A phenylalanine sits in a loop of a DUF427 domain-containing protein from Actinomycetes, between a proline and a lysine. Its ring marks the site addressed here by an antibody Fv, a pair of heavy and light variable domains. Every structure and binding effect below is computed rather than measured, and any of them could be mistaken.

The target sequence is: MSEGHRITVEPSSARVRVVHGELLLAESERALVLEETGCPPRYYIPAEDVRLDLLTPSDTHTVCPFKGTASYWSLPDAPDLAWAYPEPYDAVAAIKGHLCFYETDVS

The starting binder is: VH: EVQLVESGGGLVQPGGSLRLSCAASGFTFSSYLMNWVRQAPGKGLEWVGQILSENFGLTTHYAESVKGRFTISRDDSKNSLYLQMNSLKTEDTAVYYCARLEFNGEDLKDYWGQGTTVTVSS VL: DIVMTQTPLSLSVTPGQPASISCKSSQSVIFEPGKIKLNWVLQKPGQSPQRLIYEASNRDSGVPDRFSGSGSGTDFTLKISRVEAEDVGVYYCMQSLFLYTFGQGTKLEIK

Numbering runs sequentially along each chain, without an antibody scheme. Binder residues are labelled heavy or light, and all others belong to the target.

That phenylalanine, Phe66, starts out surrounded by heavy Leu33, Leu52, Phe56 and Phe103. Heavy CDR-H1 meets the target's N-terminal Glu3 and Gly4. Light CDR-L1 reaches a patch of charged and aromatic residues, while CDR-L3 lies beside the target strand carrying Val63. Each mutant is built on the running best and compared with it.

If heavy p.Asn104Thr is introduced, the predicted verdict for binding is impairment. The asparagine, in CDR-H3, only brushes His5 and the stretch from Glu36 to Cys39, yet with threonine the binder has no reliable placement on the target. Threonine branches close to the backbone and may disturb the loop, although such faint contacts cannot establish the cause. The starting design remains the running best.

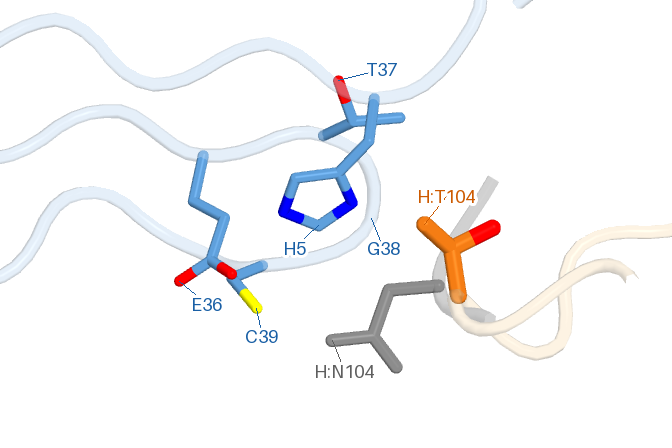
Heavy p.Asn104Thr is shown with the old side chain in gray, the new one in orange, and target His5 and Glu36 through Cys39 in blue. The close-ups each come from a single predicted structure, whose polar contacts are dashed; the text counts only contacts that most of the models share.

Heavy p.Ser31Asp renders the binder neither more nor less potent in predicted binding. Both serine and aspartate rest against Glu3 from CDR-H1. An acid beside an acid might seem costly, but water may screen the charges near the target's terminus. Serine stays.

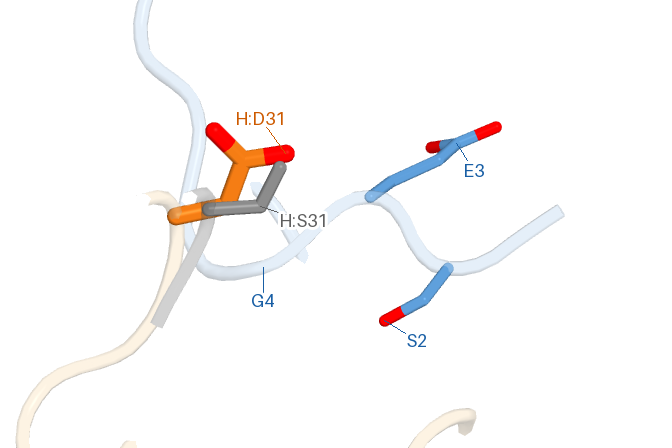
Heavy p.Ser31Asp appears beside target Ser2, Glu3 and Gly4.

Evaluating light p.Leu97Ala gives a mutant predicted to bind far more strongly than the running best. The leucine in CDR-L3 only grazes Val63, whereas alanine forms a main-chain to main-chain hydrogen bond with it. Elsewhere, heavy Leu33 and Leu52 gain contact with Pro65, and heavy His61 gains a hydrogen bond to Tyr89. Heavy Phe103 leaves His5, and light Glu32 loses its salt bridge to Arg42. Removing bulk probably lets the loop approach the strand and the whole interface resettle. Alanine is carried forward.

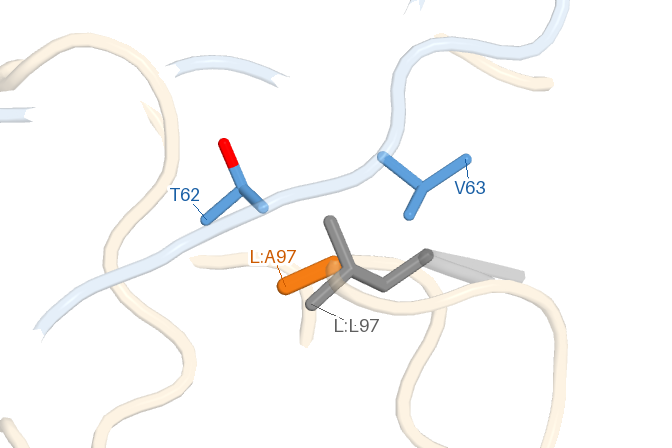
Light p.Leu97Ala is drawn with target Thr62 and Val63.

A change is made to the binder, light p.Glu32Ala, and the computed outcome is a steep decline in binding. This CDR-L1 glutamate forms a salt bridge with Lys67, hydrogen-bonds to Tyr85 and lies against Trp83, while its backbone bonds to Tyr72. With alanine, no dependable complex emerges. A methyl group supplies neither charge nor hydrogen bonding, and these apparently outweigh any repulsion from nearby Glu36. Glutamate is retained.

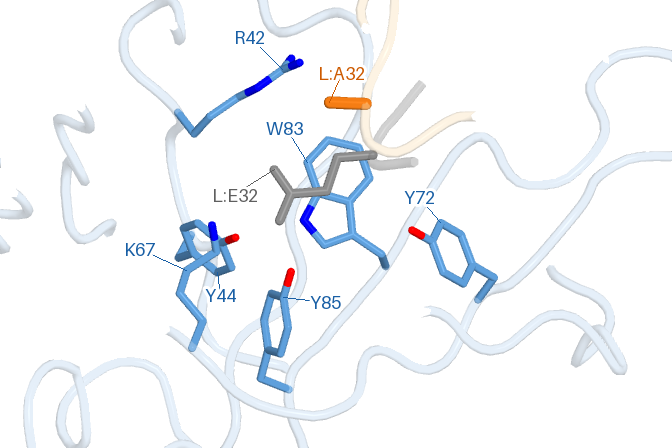
Light p.Glu32Ala, laid onto the earlier design's pose, is shown among target Arg42, Lys67, Tyr72, Trp83 and Tyr85.

For heavy p.Tyr32Asn, the prediction is binding greatly weakened relative to the running best. The CDR-H1 tyrosine covers Glu3 and Gly4, hydrogen-bonding to the former and to the backbone of the latter. Asparagine makes no lasting contact. Heavy Phe103 also loses Cys64, Pro65 and Phe66, although light Glu32 gains packing against Tyr85. The ring may therefore both hold the target's N-terminal segment and help position CDR-H3. Tyrosine stays.

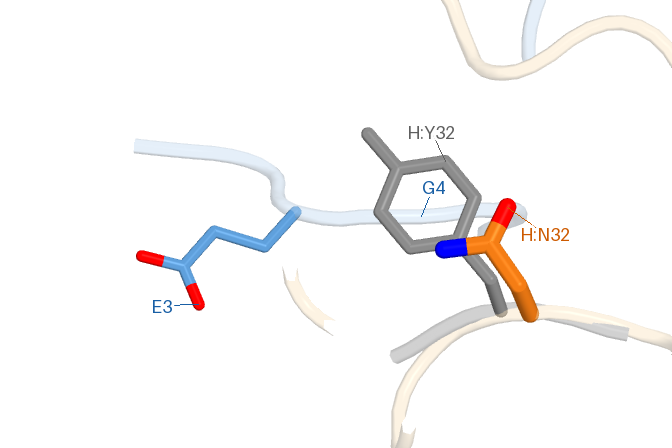
Heavy p.Tyr32Asn is shown next to target Glu3 and Gly4.

With light p.Phe31Tyr, the binder's modelled hold on the target is looser. Phenylalanine in CDR-L1 sits against Thr62 and Cys64. Tyrosine keeps Cys64, gives up Thr62 and hydrogen-bonds to Lys67, while light Glu32 gains packing against Tyr85. A new hydrogen bond need not be a net gain: in this setting, the hydroxyl may compete with light Glu32 for the lysine. The substitution is not kept.

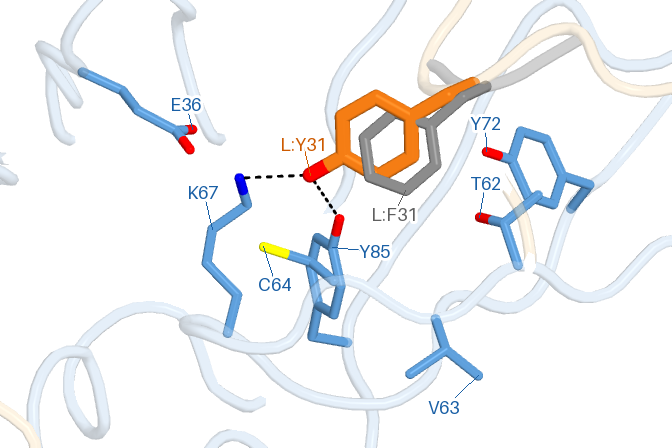
Light p.Phe31Tyr appears with target residues including Thr62, Cys64, Lys67 and Tyr85.

If heavy p.Asn104Tyr is introduced, the expected verdict is essentially no change. In the running best, the asparagine bonds to the backbone of Thr37 and touches Gly38. Tyrosine instead lies against His5, Glu36, Cys39 and Phe66 and hydrogen-bonds to Glu36 and Lys67. However, heavy Phe103 loses Phe66, and light Pro33 loses its backbone bond to Arg42. The gains and losses plausibly cancel, and asparagine stays.

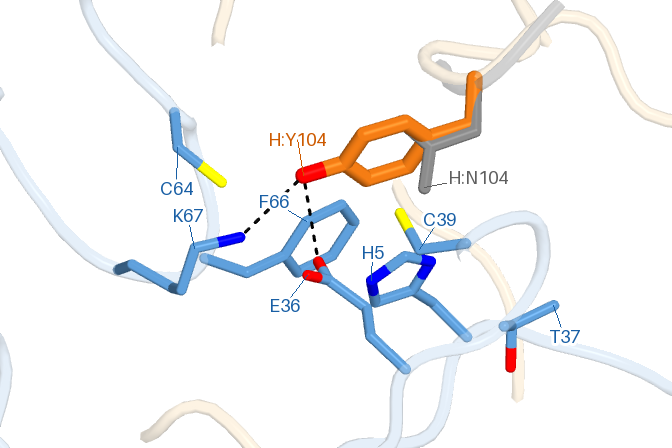
Heavy p.Asn104Tyr is drawn among target His5, Glu36, Cys39, Phe66 and Lys67.

Light p.Pro33Gly is predicted to render the binder more potent at binding the target. The CDR-L1 proline leans on Trp83 and Tyr102 and bonds through its backbone to Arg42. Glycine merely skims Tyr72, Asp80, Trp83 and Tyr102, so its own contacts do not explain the gain. Proline restricts the backbone while glycine frees it, which may let neighbouring light Glu32 sit with less strain. Glycine joins the running best.

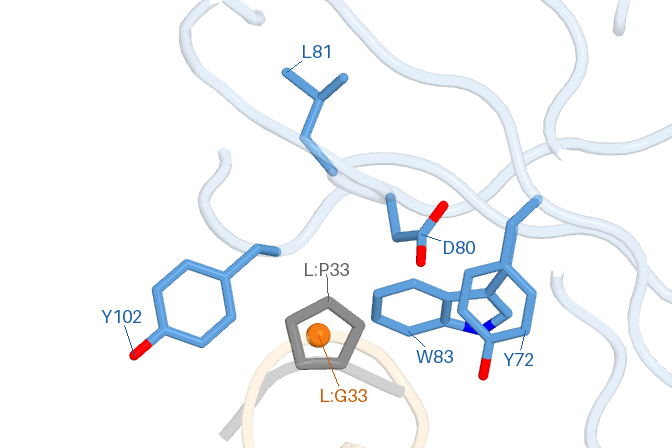
Light p.Pro33Gly is shown near target Tyr72, Asp80, Trp83 and Tyr102.

On evaluation, light p.Glu32Asp is computed to bind far more weakly than the running best. Aspartate preserves the Lys67 salt bridge and the contacts with Tyr72, Trp83 and Tyr85, and it is still close to Glu36. Only the backbone bond that glutamate now makes to Arg42 disappears. That seems little for so large an effect. A side chain shorter by one methylene may have to pull the loop out of position to reach the same partners. Glutamate stays.

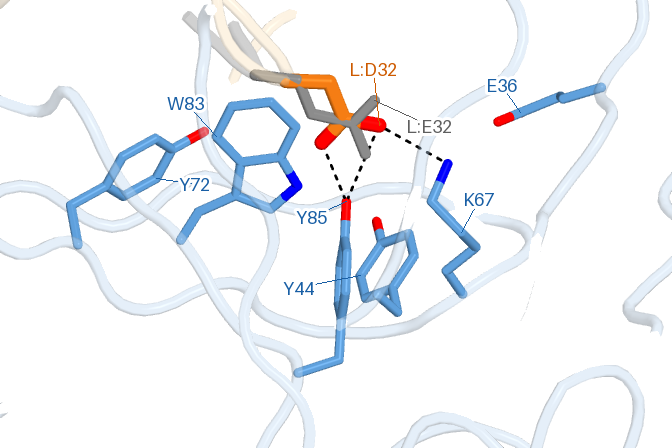
Light p.Glu32Asp appears among target Glu36, Lys67, Tyr72, Trp83 and Tyr85.

The binder receives light p.Gly33Asn, and the predicted outcome is a large decline. Where glycine makes only glancing contacts around Trp83, asparagine settles against Cys39. Light Phe31 gains a backbone bond to Tyr102 and light Glu32 a hydrogen bond to Trp83, but light Lys35 loses its bond to the Gly38 backbone. This suggests that accommodating the side chain shifts CDR-L1 into a less favourable arrangement. Glycine is retained.

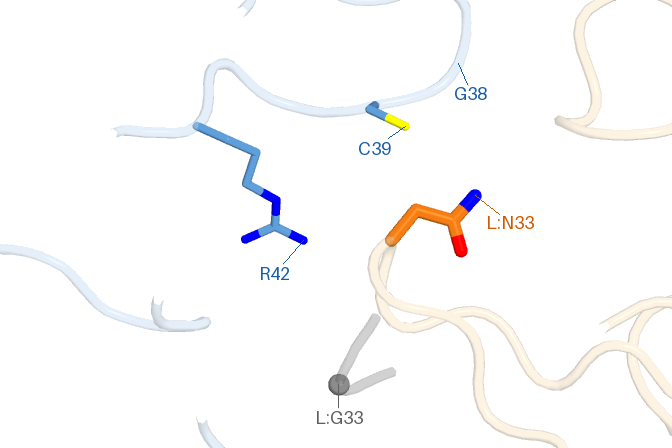
Light p.Gly33Asn is shown with target Gly38, Cys39 and Arg42, with the old binder laid onto the new pose.

For heavy p.Ser31Gly, the computed call is binding about unchanged relative to the running best. Serine's contact with Glu3 gives way to a hydrogen bond between the glycine and His5 backbones, while heavy Tyr32 loses its bond to Glu3. The exchange appears even, and serine stays.

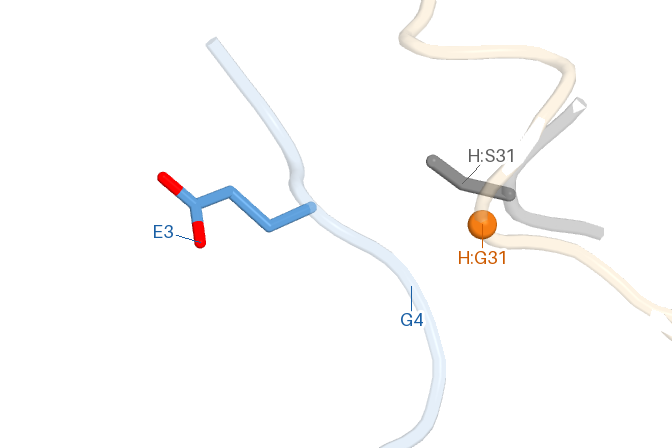
Heavy p.Ser31Gly is drawn beside target Glu3 and Gly4.

The change light p.Glu32Tyr makes the predicted hold on the target much looser. Glutamate's network with Lys67, Tyr85 and their neighbours is replaced by no trustworthy binding arrangement at all. Tyrosine can hydrogen-bond, but it is bulky and uncharged. Taken with alanine and aspartate, it suggests that this pocket needs both a negative charge and a particular reach. The running best is unchanged.

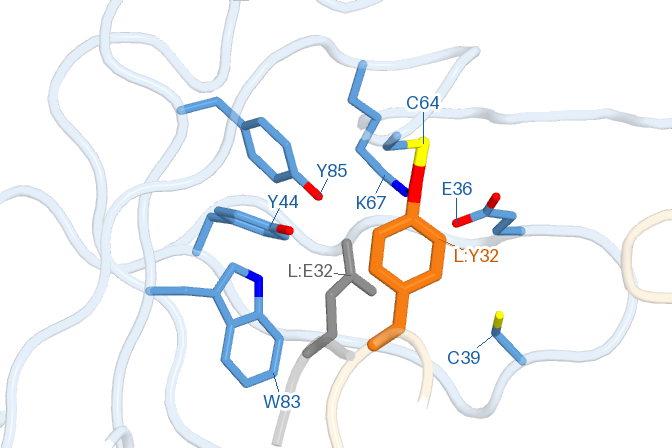
Light p.Glu32Tyr is shown among target Glu36, Tyr44, Lys67, Trp83 and Tyr85.

If light p.Phe98Val is introduced, the modelled verdict for binding is improvement. The CDR-L3 phenylalanine lies across target His61, Thr62 and Val63, which valine scarcely reaches. Direct contact thus does not account for the gain. Possibly the rigid ring crowds the strand where light Ala97 makes its backbone bond. Valine is carried forward.

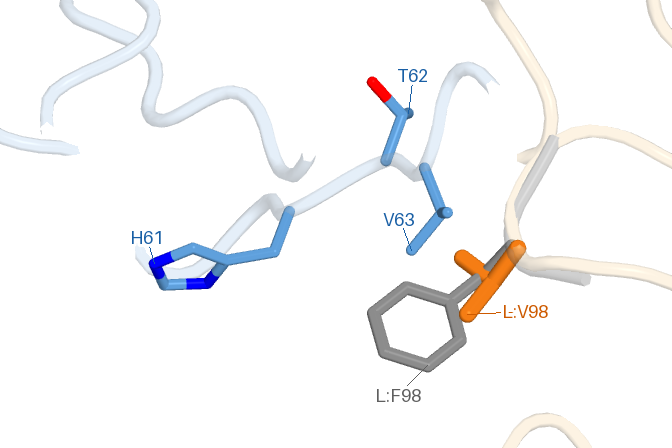
Light p.Phe98Val appears alongside target His61, Thr62 and Val63.

Light p.Phe31Tyr, now made alongside light Gly33 and Val98, renders the binder neither more nor less potent in the prediction. Phenylalanine touches Thr62, Val63 and Cys64. Tyrosine keeps Thr62 and Cys64, while light Gln27 loses its bond to the backbone of target His61. This time the hydroxyl does not engage Lys67, which may be why the earlier penalty is absent. The effect of a substitution can depend on its background. Phenylalanine stays.

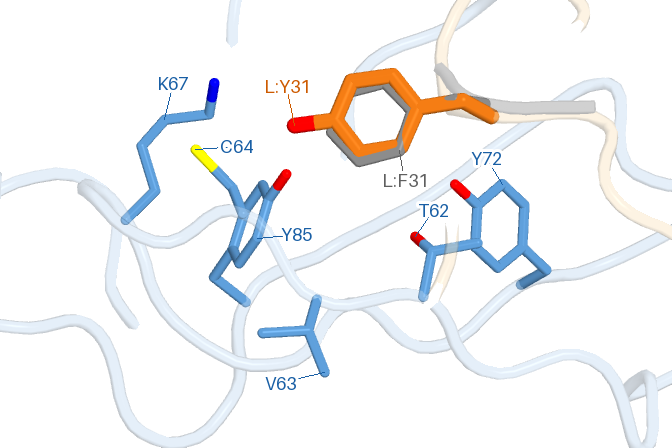
Light p.Phe31Tyr is drawn with target Thr62, Val63, Cys64 and Lys67.

Evaluated in turn, light p.Val98Arg is expected to bind about as strongly as the running best. Arginine replaces valine's faint contacts with a hydrogen bond to the backbone of target His61, but light Gln27 loses its own bond there. Since a long, flexible residue is tolerated, phenylalanine's disadvantage probably reflects shape more than size. Valine is retained.

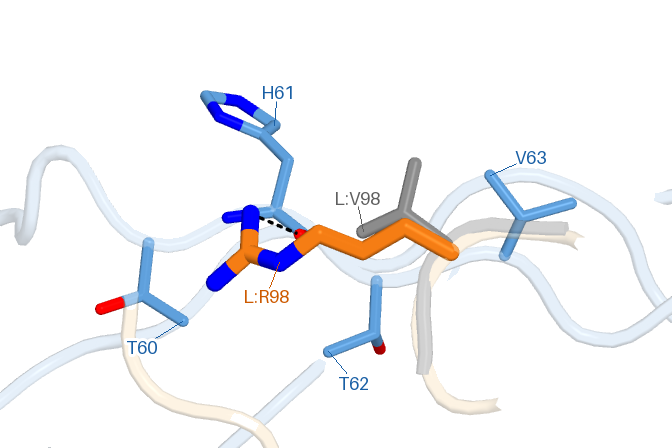
Light p.Val98Arg is shown beside target Thr60 through Val63.

Another change is made, heavy p.Asn104Asp, and predicted binding stays about the same. Asparagine's bond to the Thr37 backbone is exchanged for a hydrogen bond to His5 and packing against Thr37. Asparagine, aspartate and tyrosine all lack threonine's branch at the beta carbon, consistent with a position sensitive mainly to crowding near the backbone. Asparagine stays.

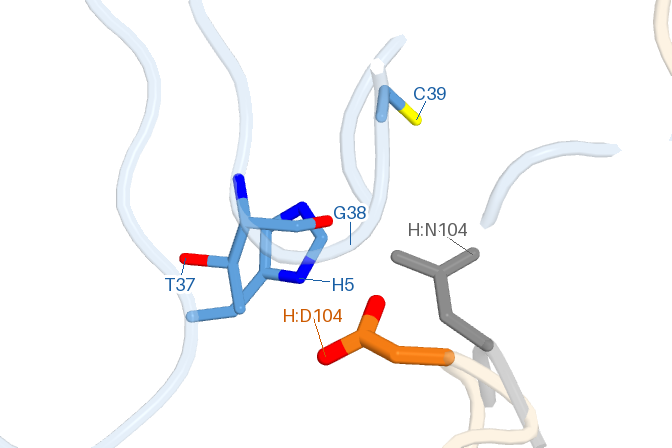
Heavy p.Asn104Asp appears with target His5, Thr37, Gly38 and Cys39.

For heavy p.Phe56Tyr, modelled binding is effectively unchanged relative to the running best. The CDR-H2 phenylalanine nestles among His5, Ile7, Phe66 and Ala91. Tyrosine keeps the packing with Ile7, Phe66 and Ala91 and hydrogen-bonds to the backbones of His5 and Ile7. These bonds may only repay the cost of stripping water from the hydroxyl. Phenylalanine is retained.

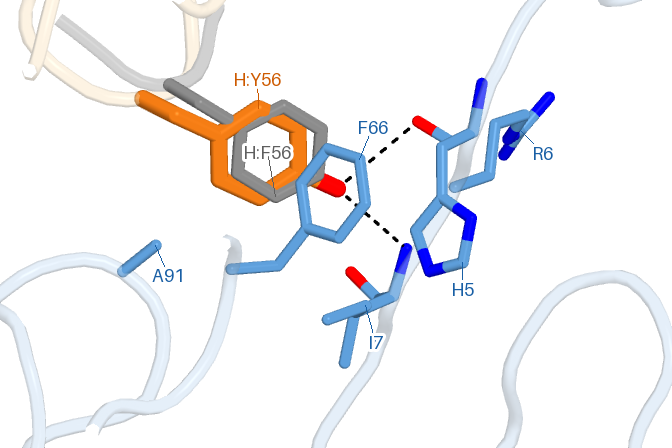
Heavy p.Phe56Tyr is drawn among target His5, Arg6, Ile7, Phe66 and Ala91.

The best design in the series is light p.Pro33Gly + p.Leu97Ala + p.Phe98Val, with the heavy chain unchanged. It is predicted to bind far better than the start, and its interface is modelled with confidence.

Its sequence is: VH: EVQLVESGGGLVQPGGSLRLSCAASGFTFSSYLMNWVRQAPGKGLEWVGQILSENFGLTTHYAESVKGRFTISRDDSKNSLYLQMNSLKTEDTAVYYCARLEFNGEDLKDYWGQGTTVTVSS VL: DIVMTQTPLSLSVTPGQPASISCKSSQSVIFEGGKIKLNWVLQKPGQSPQRLIYEASNRDSGVPDRFSGSGSGTDFTLKISRVEAEDVGVYYCMQSAVLYTFGQGTKLEIK

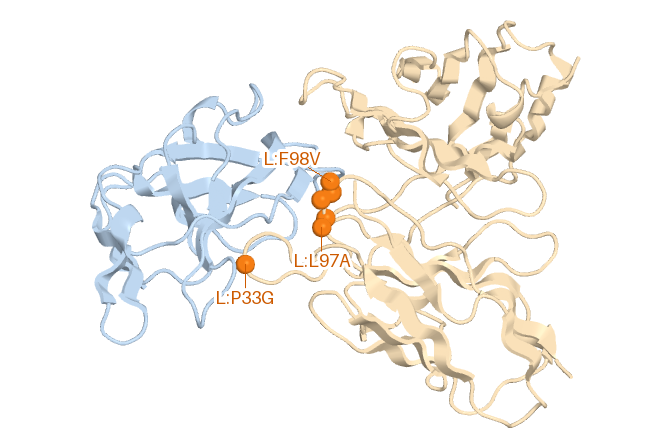
The whole final complex is shown with the target in pale blue, the binder in pale orange, and the side chains that differ from the start as orange spheres.

The predictions favour a binder anchored by glutamate at light 32, paired with Lys67 and Tyr85, and by tyrosine at heavy 32, lying over Glu3 and Gly4. Hydrophobic side chains at heavy 33, 52, 56 and 103 enclose the Cys64 to Phe66 segment, though of these only heavy 56 is varied, and it accepts phenylalanine or tyrosine. At light 31, beside the Thr62 to Cys64 strand, phenylalanine is the safer ring.

Around the anchors, the predictions favour room for the backbone: alanine at light 97 to pair with Val63, glycine at light 33, and valine or arginine at light 98. Heavy 31 tolerates serine, aspartate or glycine, and heavy 104 tolerates asparagine, aspartate or tyrosine. The predictions disfavour shortening or neutralising light Glu32, removing the ring of heavy Tyr32, and placing threonine at heavy 104, proline or especially asparagine at light 33, leucine at light 97 or phenylalanine at light 98. On this surface, extra side-chain hydrogen bonds bring little expected benefit, particularly when they displace a neighbour's contact.